# Redesigning a minibinder against an ArpU family regulator

The target was an ArpU family phage transcriptional regulator from Lactobacillus.

Target sequence: MERKDVNEFLKKDFWGYMYDGGIHPGKLTGASFDLAPSGHSNINTTEKSYVEILSKAERAEYLALTILRAIKECTNLTYHGKHRAILEAYYIENLNNSQVRLKVGMTDAEYKPAKKAALIEFIKRYDYWREARDCPELPELFYPQKTKKHPKAIEK

Starting binder sequence: MRKLNRAEKKRQGRLLEAQVRVSRMIQPVEAEIGRVGRFVAENPGDEEARRKLESLQAQHSTLFKQFDKITKELDELD

The predicted pose of the binder on its target:
Amino acid sequence: MERKDVNEFLKKDFWGYMYDGGIHPGKLTGASFDLAPSGHSNINTTEKSYVEILSKAERAEYLALTILRAIKECTNLTYHGKHRAILEAYYIENLNNSQVRLKVGMTDAEYKPAKKAALIEFIKRYDYWREARDCPELPELFYPQKTKKHPKAIEK
Amino acid sequence: MRKLNRAEKKRQGRLLEAQVRVSRMIQPVEAEIGRVGRFVAENPGDEEARRKLESLQAQHSTLFKQFDKITKELDELD
């Protein structure tokens, strides 16, 4: 089973599901109507072909909503790093780290650990909802570890 | 992430749901502490406001202990 970096997943795959599913969590761009009006250019479009197209969009929406639920359920506490606010501002509103830090009212020293903790909480909730909502298409996620003091332990 | 058995997954789900509930109970208390705290700072002689702030802080401490316990139990499942 292939795992994915949680940051890359939230920046790329999540938005892919949102676009395919027609979800616009930030109305800032508002430009999703440029798609061709018909995905069934074949005159003899079969009922299977129509159901398959709608099913793919509905499935993408279902996956995107599953991911979004995990974000929305993250804690948002003053004394625990405002995890939901950080995730929404960074991954949905597309603010940069400096903008997010200012929006949530943290110092640089507070923000970096808080964002890490937010992503770790997200992964736990994501793993739960991925299984509970039967989303095998969604990959397992990891938070990348980068430490200079313990580059690796020898296994075995 | 270790692979959880069915009982552990059920417990994880209950803990995640409980954590959301407790977190949502804490949020309005934190907001009120902020509001009352500003009033106390601007009105340091108001003893009734000071007692209200202390009550809110005690309520917050009780709820945060529940949140912390749930967090630790979730961490034990990893």

All structures and outcomes here were computed rather than measured, and real binding may differ.

Step 1. The swap p.Glu17Gln removed a negative charge from the binder's first helix, where Glu17 had no consistent contact with the target. It was predicted to have essentially no effect on binding, so the starting design remained the parent sequence. Gln17 only grazed the target's Tyr128 and Trp129, probably too lightly to matter.

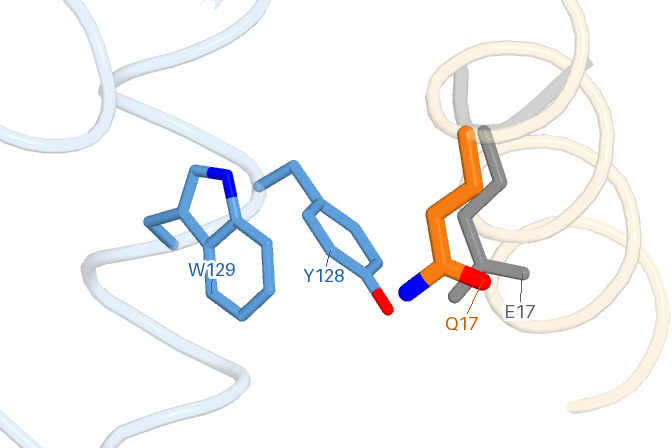
The p.Glu17Gln swap beside target Tyr128 and Trp129, with the old side chain in gray, the new one in orange and target residues in blue. Throughout, dashed lines are the polar contacts of just the one model drawn; a bond that most other predictions lack is treated as absent in the text.

Step 2. The swap p.Glu30Leu replaced a first-helix glutamate that lay against the target's loop residues Leu77, Thr78 and Tyr79 and hydrogen-bonded to Thr78. The variant was flagged as probably tighter than the parent sequence and took its place. Leu30 touched only Tyr79. Elsewhere, binder Ser23 settled against target Thr75 and Leu77, binder Arg24 hydrogen-bonded to the backbone of target Lys72, and binder Asp75 lost its salt bridge to target Lys124. Burying a charge is costly, so a nonpolar side chain may have suited the tyrosine ring better, even without hydrogen bonds.

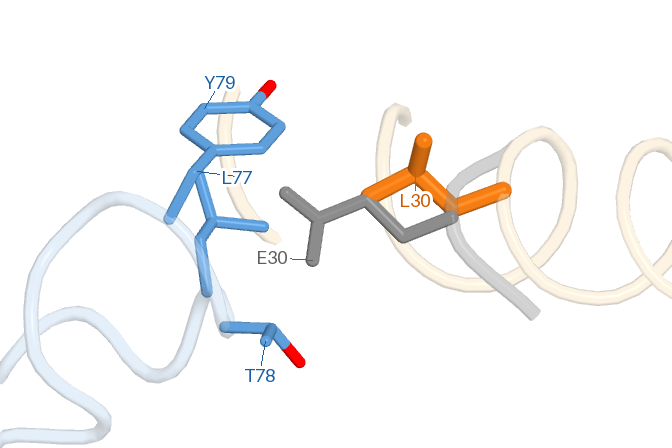
The p.Glu30Leu swap with target Leu77, Thr78 and Tyr79.

Step 3. In p.Lys9Tyr, an aromatic ring replaced a first-helix lysine that rested on the target's Glu131 and formed a salt bridge with it. Modeling suggested that the binder lost affinity, and the swap was dropped. Tyr9 still leaned on Glu131 but could not pair with its charge, which likely explained the loss.

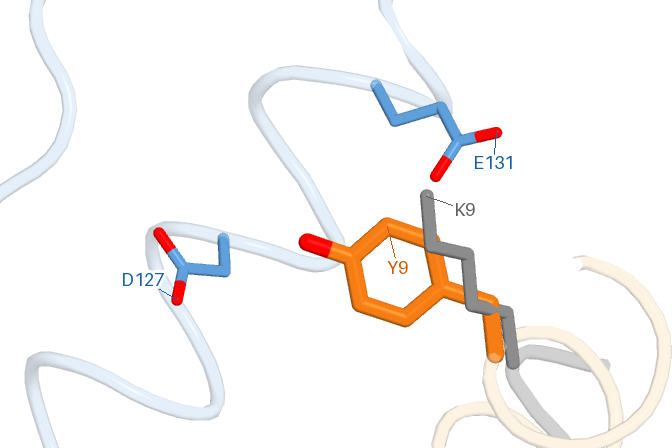
The p.Lys9Tyr swap with target Asp127 and Glu131.

Step 4. The swap p.His60Leu changed the binder's second helix, where His60 both pressed against the target's Tyr79 and hydrogen-bonded to it. The variant was predicted to engage the target far less strongly than the parent sequence did and was discarded. Leu60 made no lasting contact. Binder Phe64 reached target Leu77 and binder Asp68 bonded to target His80, but binder Gln19 and Ser23 lost their packing on the target loop. Histidine's flat, polar ring seemed to hold Tyr79 in a way that leucine could not.

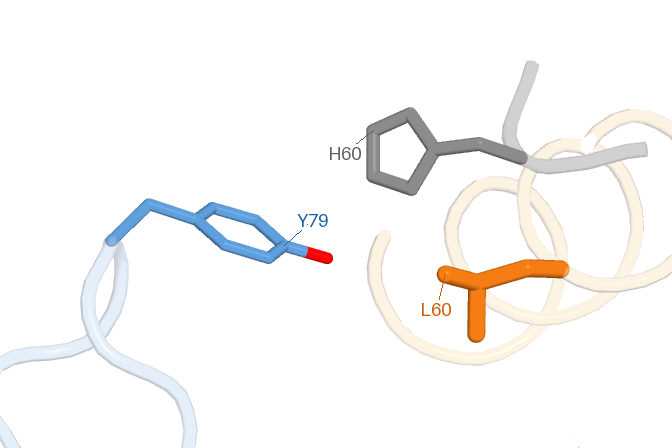
The p.His60Leu swap with target Tyr79.

Step 5. Two first-helix swaps, p.Met25Lys and p.Gln27Glu, were made together. Met25 had no regular target contact, while Gln27 hydrogen-bonded to the backbone of the target's Asn76. The pair was predicted to improve binding, and both entered the parent sequence. Lys25 also stayed clear of the target, whereas Glu27 formed a salt bridge with target Arg84. That charge pairing was a plausible source of the gain, but neither swap was tested alone, so the credit could not be divided.

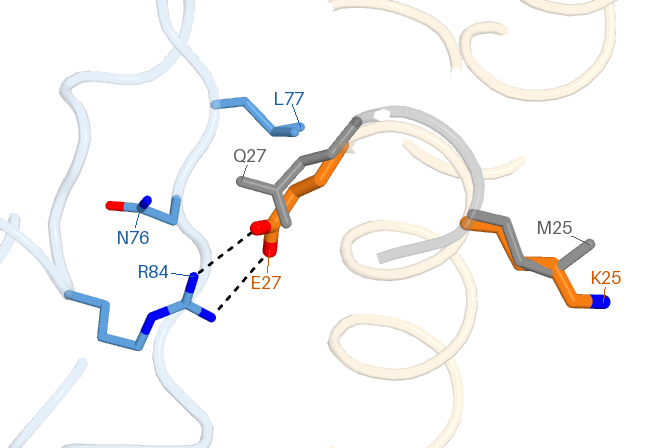
The p.Met25Lys and p.Gln27Glu swaps with target Asn76, Leu77 and Arg84.

Step 6. The swap p.Leu16Tyr enlarged a first-helix residue that nestled against Lys124, Arg125 and Tyr128 on a target helix and hydrogen-bonded to Arg125 through its backbone. The variant was flagged as probably much looser than the parent sequence and was not kept. Tyr16 still met Arg125 and Tyr128 but lost Lys124 and the backbone bond. Binder Glu17 also lost a hydrogen bond it had acquired with target Tyr128, and binder Gln19 and Ser23 left target Thr75. The ring probably fitted poorly and disturbed the seating of the helix.

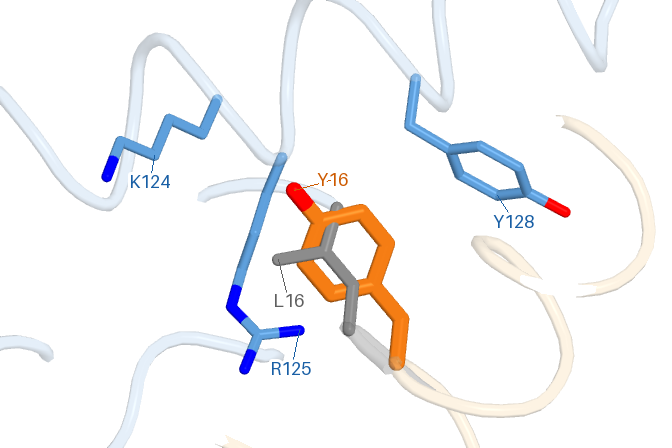
The p.Leu16Tyr swap with target Lys124, Arg125 and Tyr128.

Step 7. With p.Phe64Trp, a larger ring replaced the second-helix phenylalanine lying against the target's Tyr79. Modeling suggested that the binder lost affinity, so Phe64 stayed. Trp64 still lay against Tyr79 and found no new partner, while the distant bond from binder Glu17 to target Tyr128 disappeared. The local contacts did not explain the decline.

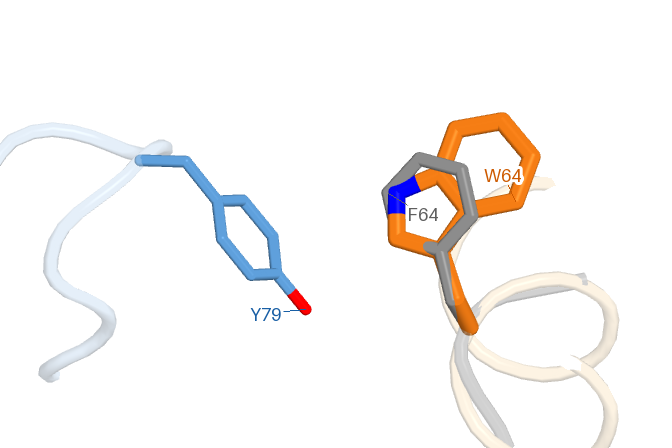
The p.Phe64Trp swap with target Tyr79.

Step 8. The swap p.Phe64Val put a small, branched side chain in place of the same ring on target Tyr79. This variant was expected to engage the target much less strongly than the parent sequence did and was set aside. Val64 scarcely reached Tyr79, binder Gln19 and Ser23 came off target Thr75, and binder Arg24 lost its bond to target Lys72. Valine was probably too short, and together with the tryptophan result this suggested that phenylalanine's size and shape both mattered.

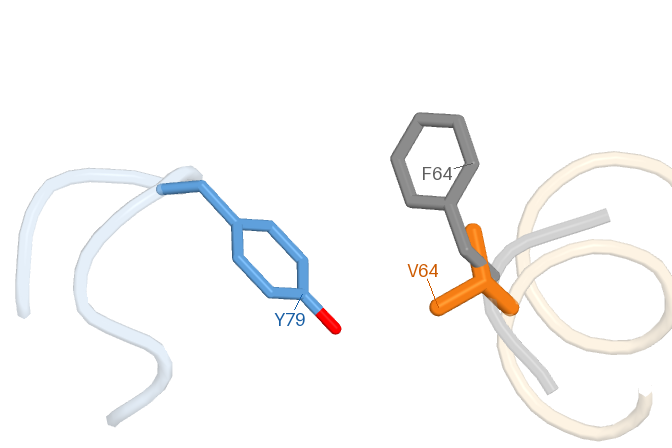
The p.Phe64Val swap with target Tyr79.

Step 9. The swap p.Arg24Ala trimmed a first-helix arginine that hydrogen-bonded to the backbone of the target's Lys72 but also sat near the like charge of target Arg84. It was predicted to weaken binding and was not adopted. Ala24 had no stable contact with the target. The hydrogen bond was apparently worth more than relief from any repulsion.

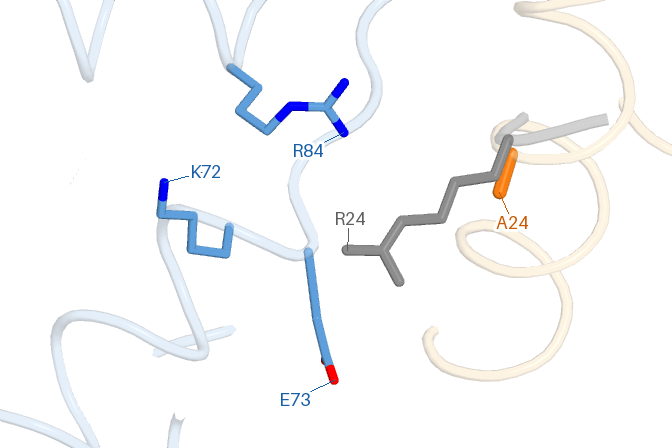
The p.Arg24Ala swap with target Lys72, Glu73 and Arg84.

Step 10. In p.Glu27Leu, a nonpolar side chain replaced the binder glutamate that paired with the target's Arg84. The variant was flagged as probably far looser, and the parent sequence kept Glu27. Leu27 rested on target Leu77, but this hydrophobic contact seemed a poor trade for the salt bridge.

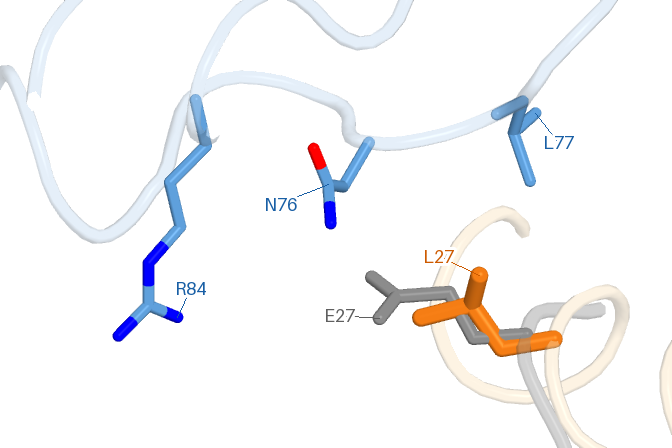
The p.Glu27Leu swap with target Asn76, Leu77 and Arg84.

Step 11. The swap p.Glu27Arg reversed the charge of that same salt-bridge partner of target Arg84. Modeling suggested that the binder lost a great deal of affinity, and the swap was dropped. Arg27 placed a positive charge beside Arg84. Binder Arg24 moved away from Arg84 and lost its bond to target Lys72, and binder Ser23 left target Thr75. Repulsion in place of attraction probably unsettled this stretch of the helix.

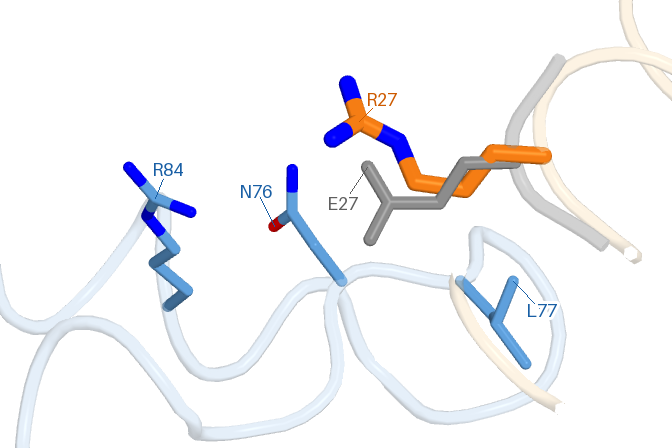
The p.Glu27Arg swap with target Asn76, Leu77 and Arg84.

Step 12. The swap p.Gln19Tyr altered a first-helix residue that linked two parts of the target, touching Thr75 in the loop and hydrogen-bonding to Arg125 in a helix. The variant was predicted to engage the target far less strongly than the parent sequence did and was discarded. Tyr19 bonded to target Glu121 and lay against Arg125, and binder Lys9 and Asp78 picked up packing contacts. However, Gln19's original interactions were gone, along with the hydrogen bonds from binder Leu16 and Glu17 and the contact of binder Ser23 with Thr75. The rigid ring likely could not stand in for a slim, flexible amide.

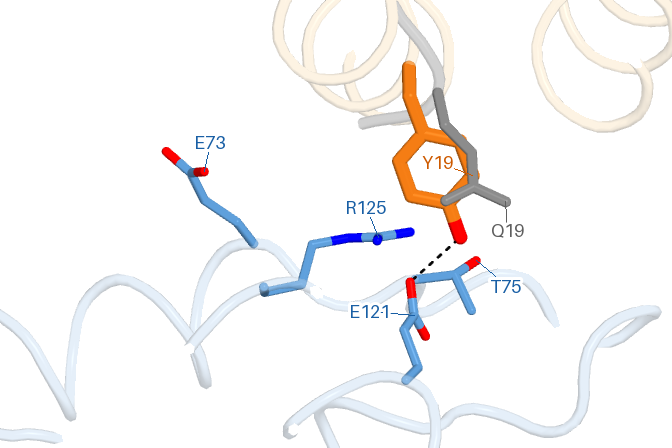
The p.Gln19Tyr swap with target Glu73, Thr75, Glu121 and Arg125.

Step 13. The swap p.Glu17Gln was tried again, now in a parent sequence carrying Lys25, Glu27 and Leu30, where Glu17 hydrogen-bonded to the target's Tyr128. It was predicted to improve binding and was carried forward. Gln17 lay against Tyr128 and hydrogen-bonded to target Glu73. An amide can donate a hydrogen bond to a carboxylate that a glutamate would repel. The intervening swaps may have seated the helix so that this became useful, showing why a neutral swap can be worth retesting in a new background.

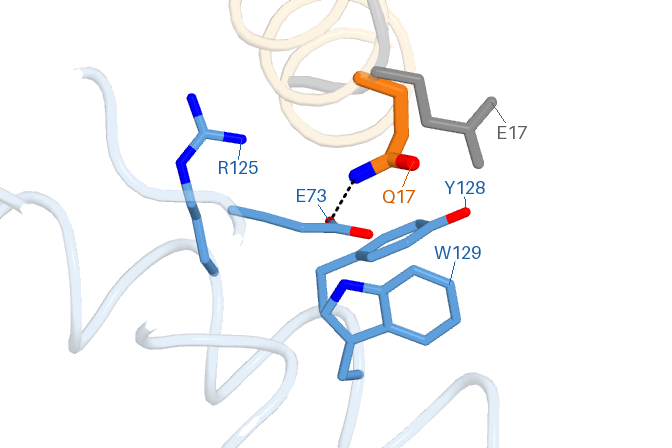
The p.Glu17Gln swap with target Glu73, Arg125, Tyr128 and Trp129.

Step 14. The swap p.Leu16Gln put a polar side chain where the binder's leucine rested on target Lys124 and Arg125 and made its backbone bond to Arg125. The variant was flagged as probably much looser than the parent sequence and was not kept. No reliable bound arrangement emerged, so its contacts could not be read. Since tyrosine had also fared badly, the site seemed to need a medium-sized nonpolar group against the hydrocarbon stems of those target residues.

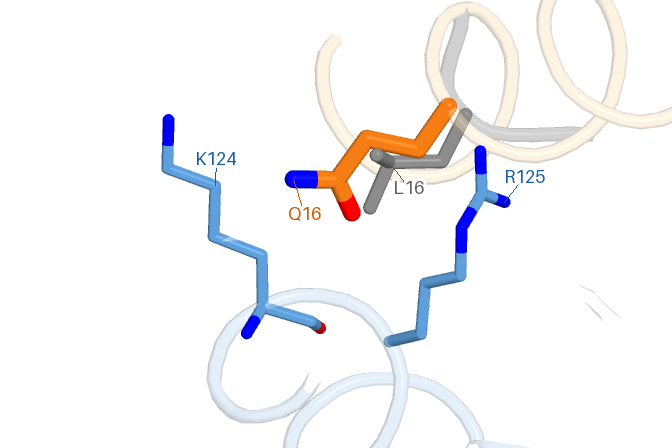
The p.Leu16Gln variant overlaid on the parent's pose, with target Lys124 and Arg125.

Step 15. With p.Val20Arg, a long, charged side chain replaced a first-helix valine that sat against the target's Glu73. Modeling suggested that the binder lost much of its affinity, so Val20 stayed. The variant could not be placed on the target with confidence. Although Glu73 offered an opposite charge, there may have been too little room for arginine, and the target's Arg125 may have repelled it.

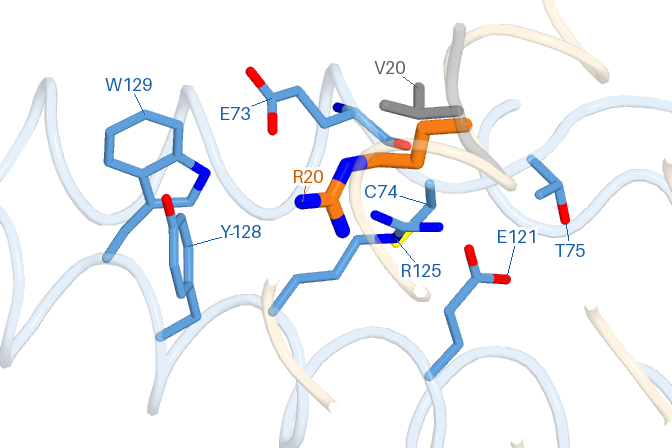
The p.Val20Arg variant overlaid on the parent's pose, with target Glu73, Cys74, Thr75, Glu121, Arg125, Tyr128 and Trp129.

Step 16. The swap p.Val20Ala shortened the same valine beside target Glu73. The variant was expected to engage the target about as strongly as the parent sequence did, and the parent was left unchanged. Ala20 still touched Glu73, suggesting a close approach at which a small side chain was enough.

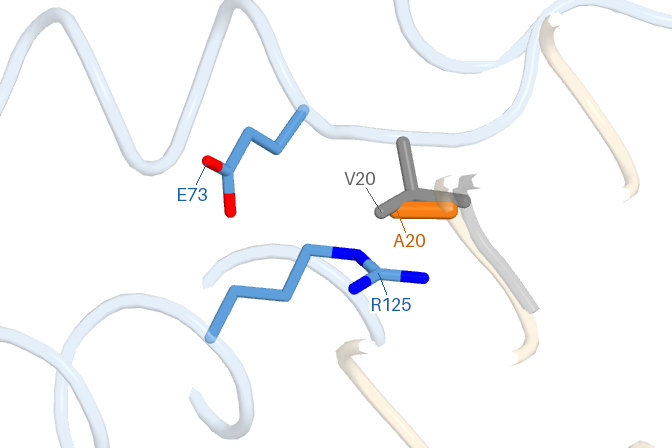
The p.Val20Ala swap with target Glu73 and Arg125.

Step 17. In p.Ser23Val, a branched, nonpolar residue replaced the first-helix serine lying against the target's Thr75. The swap was predicted to weaken binding and was dropped. Val23 touched both Thr75 and Leu77, and binder Gln12 reached target Lys124, but binder Phe67 lost its contact with Thr75. The added bulk may have crowded the loop away from Phe67, so new contacts did not mean a better fit.

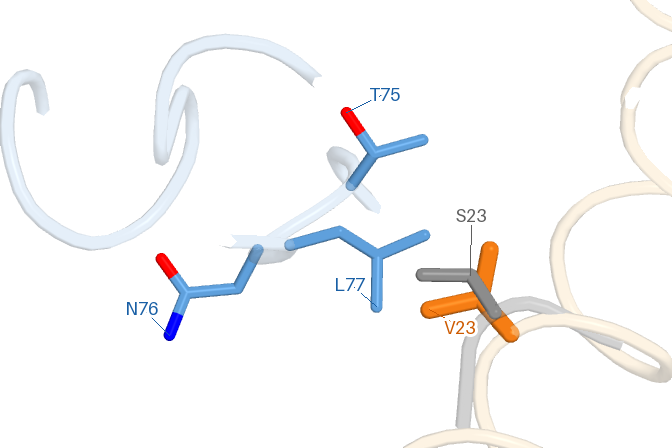
The p.Ser23Val swap with target Thr75, Asn76 and Leu77.

Step 18. The swap p.Glu27His placed a mostly uncharged ring where the binder's glutamate formed its salt bridge with target Arg84. The variant was flagged as probably far looser than the parent sequence and was set aside. His27 lay against target Asn76 and Leu77, and the binder shifted on the target, with its Ser23 leaving Thr75 and its Arg24 leaving Lys72 and Arg84. As with leucine and arginine, the missing negative charge was the likely cause.

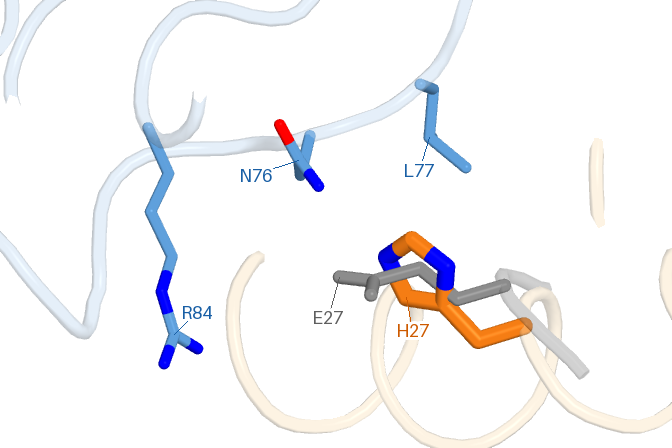
The p.Glu27His swap with target Asn76, Leu77 and Arg84.

Step 19. The swap p.Phe64Pro put proline into the binder's second helix in place of the ring resting on target Tyr79. Modeling suggested a large loss of affinity, and the swap was not adopted. Pro64 only brushed Tyr79. Binder Leu16 traded target Lys124 for Tyr128, while binder Gln17 came off Tyr128 and binder Ser23 off Thr75. Like valine, proline probably lacked the reach, and without a backbone amide hydrogen it may also have strained the helix.

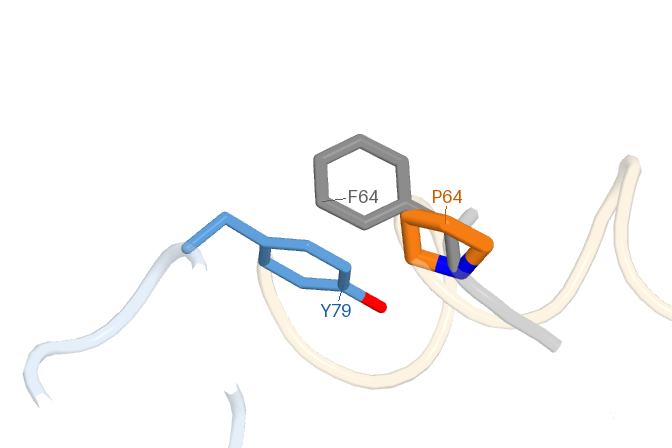
The p.Phe64Pro swap with target Tyr79.

The best design was the parent sequence from step 13, carrying p.Glu17Gln, p.Met25Lys, p.Gln27Glu and p.Glu30Leu. It was predicted to bind far better than the starting design, with a confidently modeled interface.

Final binder sequence: MRKLNRAEKKRQGRLLQAQVRVSRKIEPVLAEIGRVGRFVAENPGDEEARRKLESLQAQHSTLFKQFDKITKELDELD

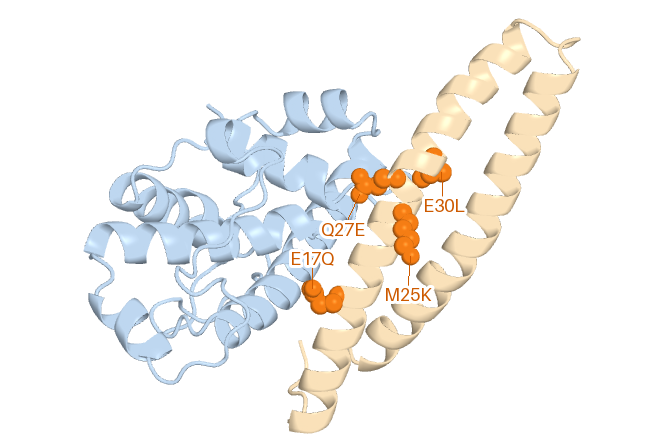
The whole final complex, with the target in pale blue, the binder in pale orange and side chains that differ from the start as orange spheres.

The predictions favored a binder that gripped the target's loop from Thr75 to His80 with both helices. Around target Tyr79, they preferred leucine to glutamate at binder position 30, a hydrogen-bonding histidine at 60, and phenylalanine at 64 over larger or smaller residues. Binder Ile26 and Phe67 also covered this loop but were never varied. Beside the loop, the predictions called for a negative charge at binder position 27 to meet target Arg84 and an arginine at 24 to reach the backbone of target Lys72.

Toward the target's Glu73 and its helix bearing Lys124, Arg125 and Tyr128, the predictions favored leucine at binder position 16, glutamine at 19 and, once the other swaps were present, glutamine at 17. Small residues suited binder positions 20 (valine or alanine) and 23 (serine). Lysine was preferred to tyrosine at 9, although its salt bridge to target Glu131 did not appear in the final model. The changes to avoid, by these predictions, were added bulk at binder positions 16, 19, 20 and 23, a polar residue at 16, loss of the ring at 60 or 64, and giving up either charge at 24 or 27.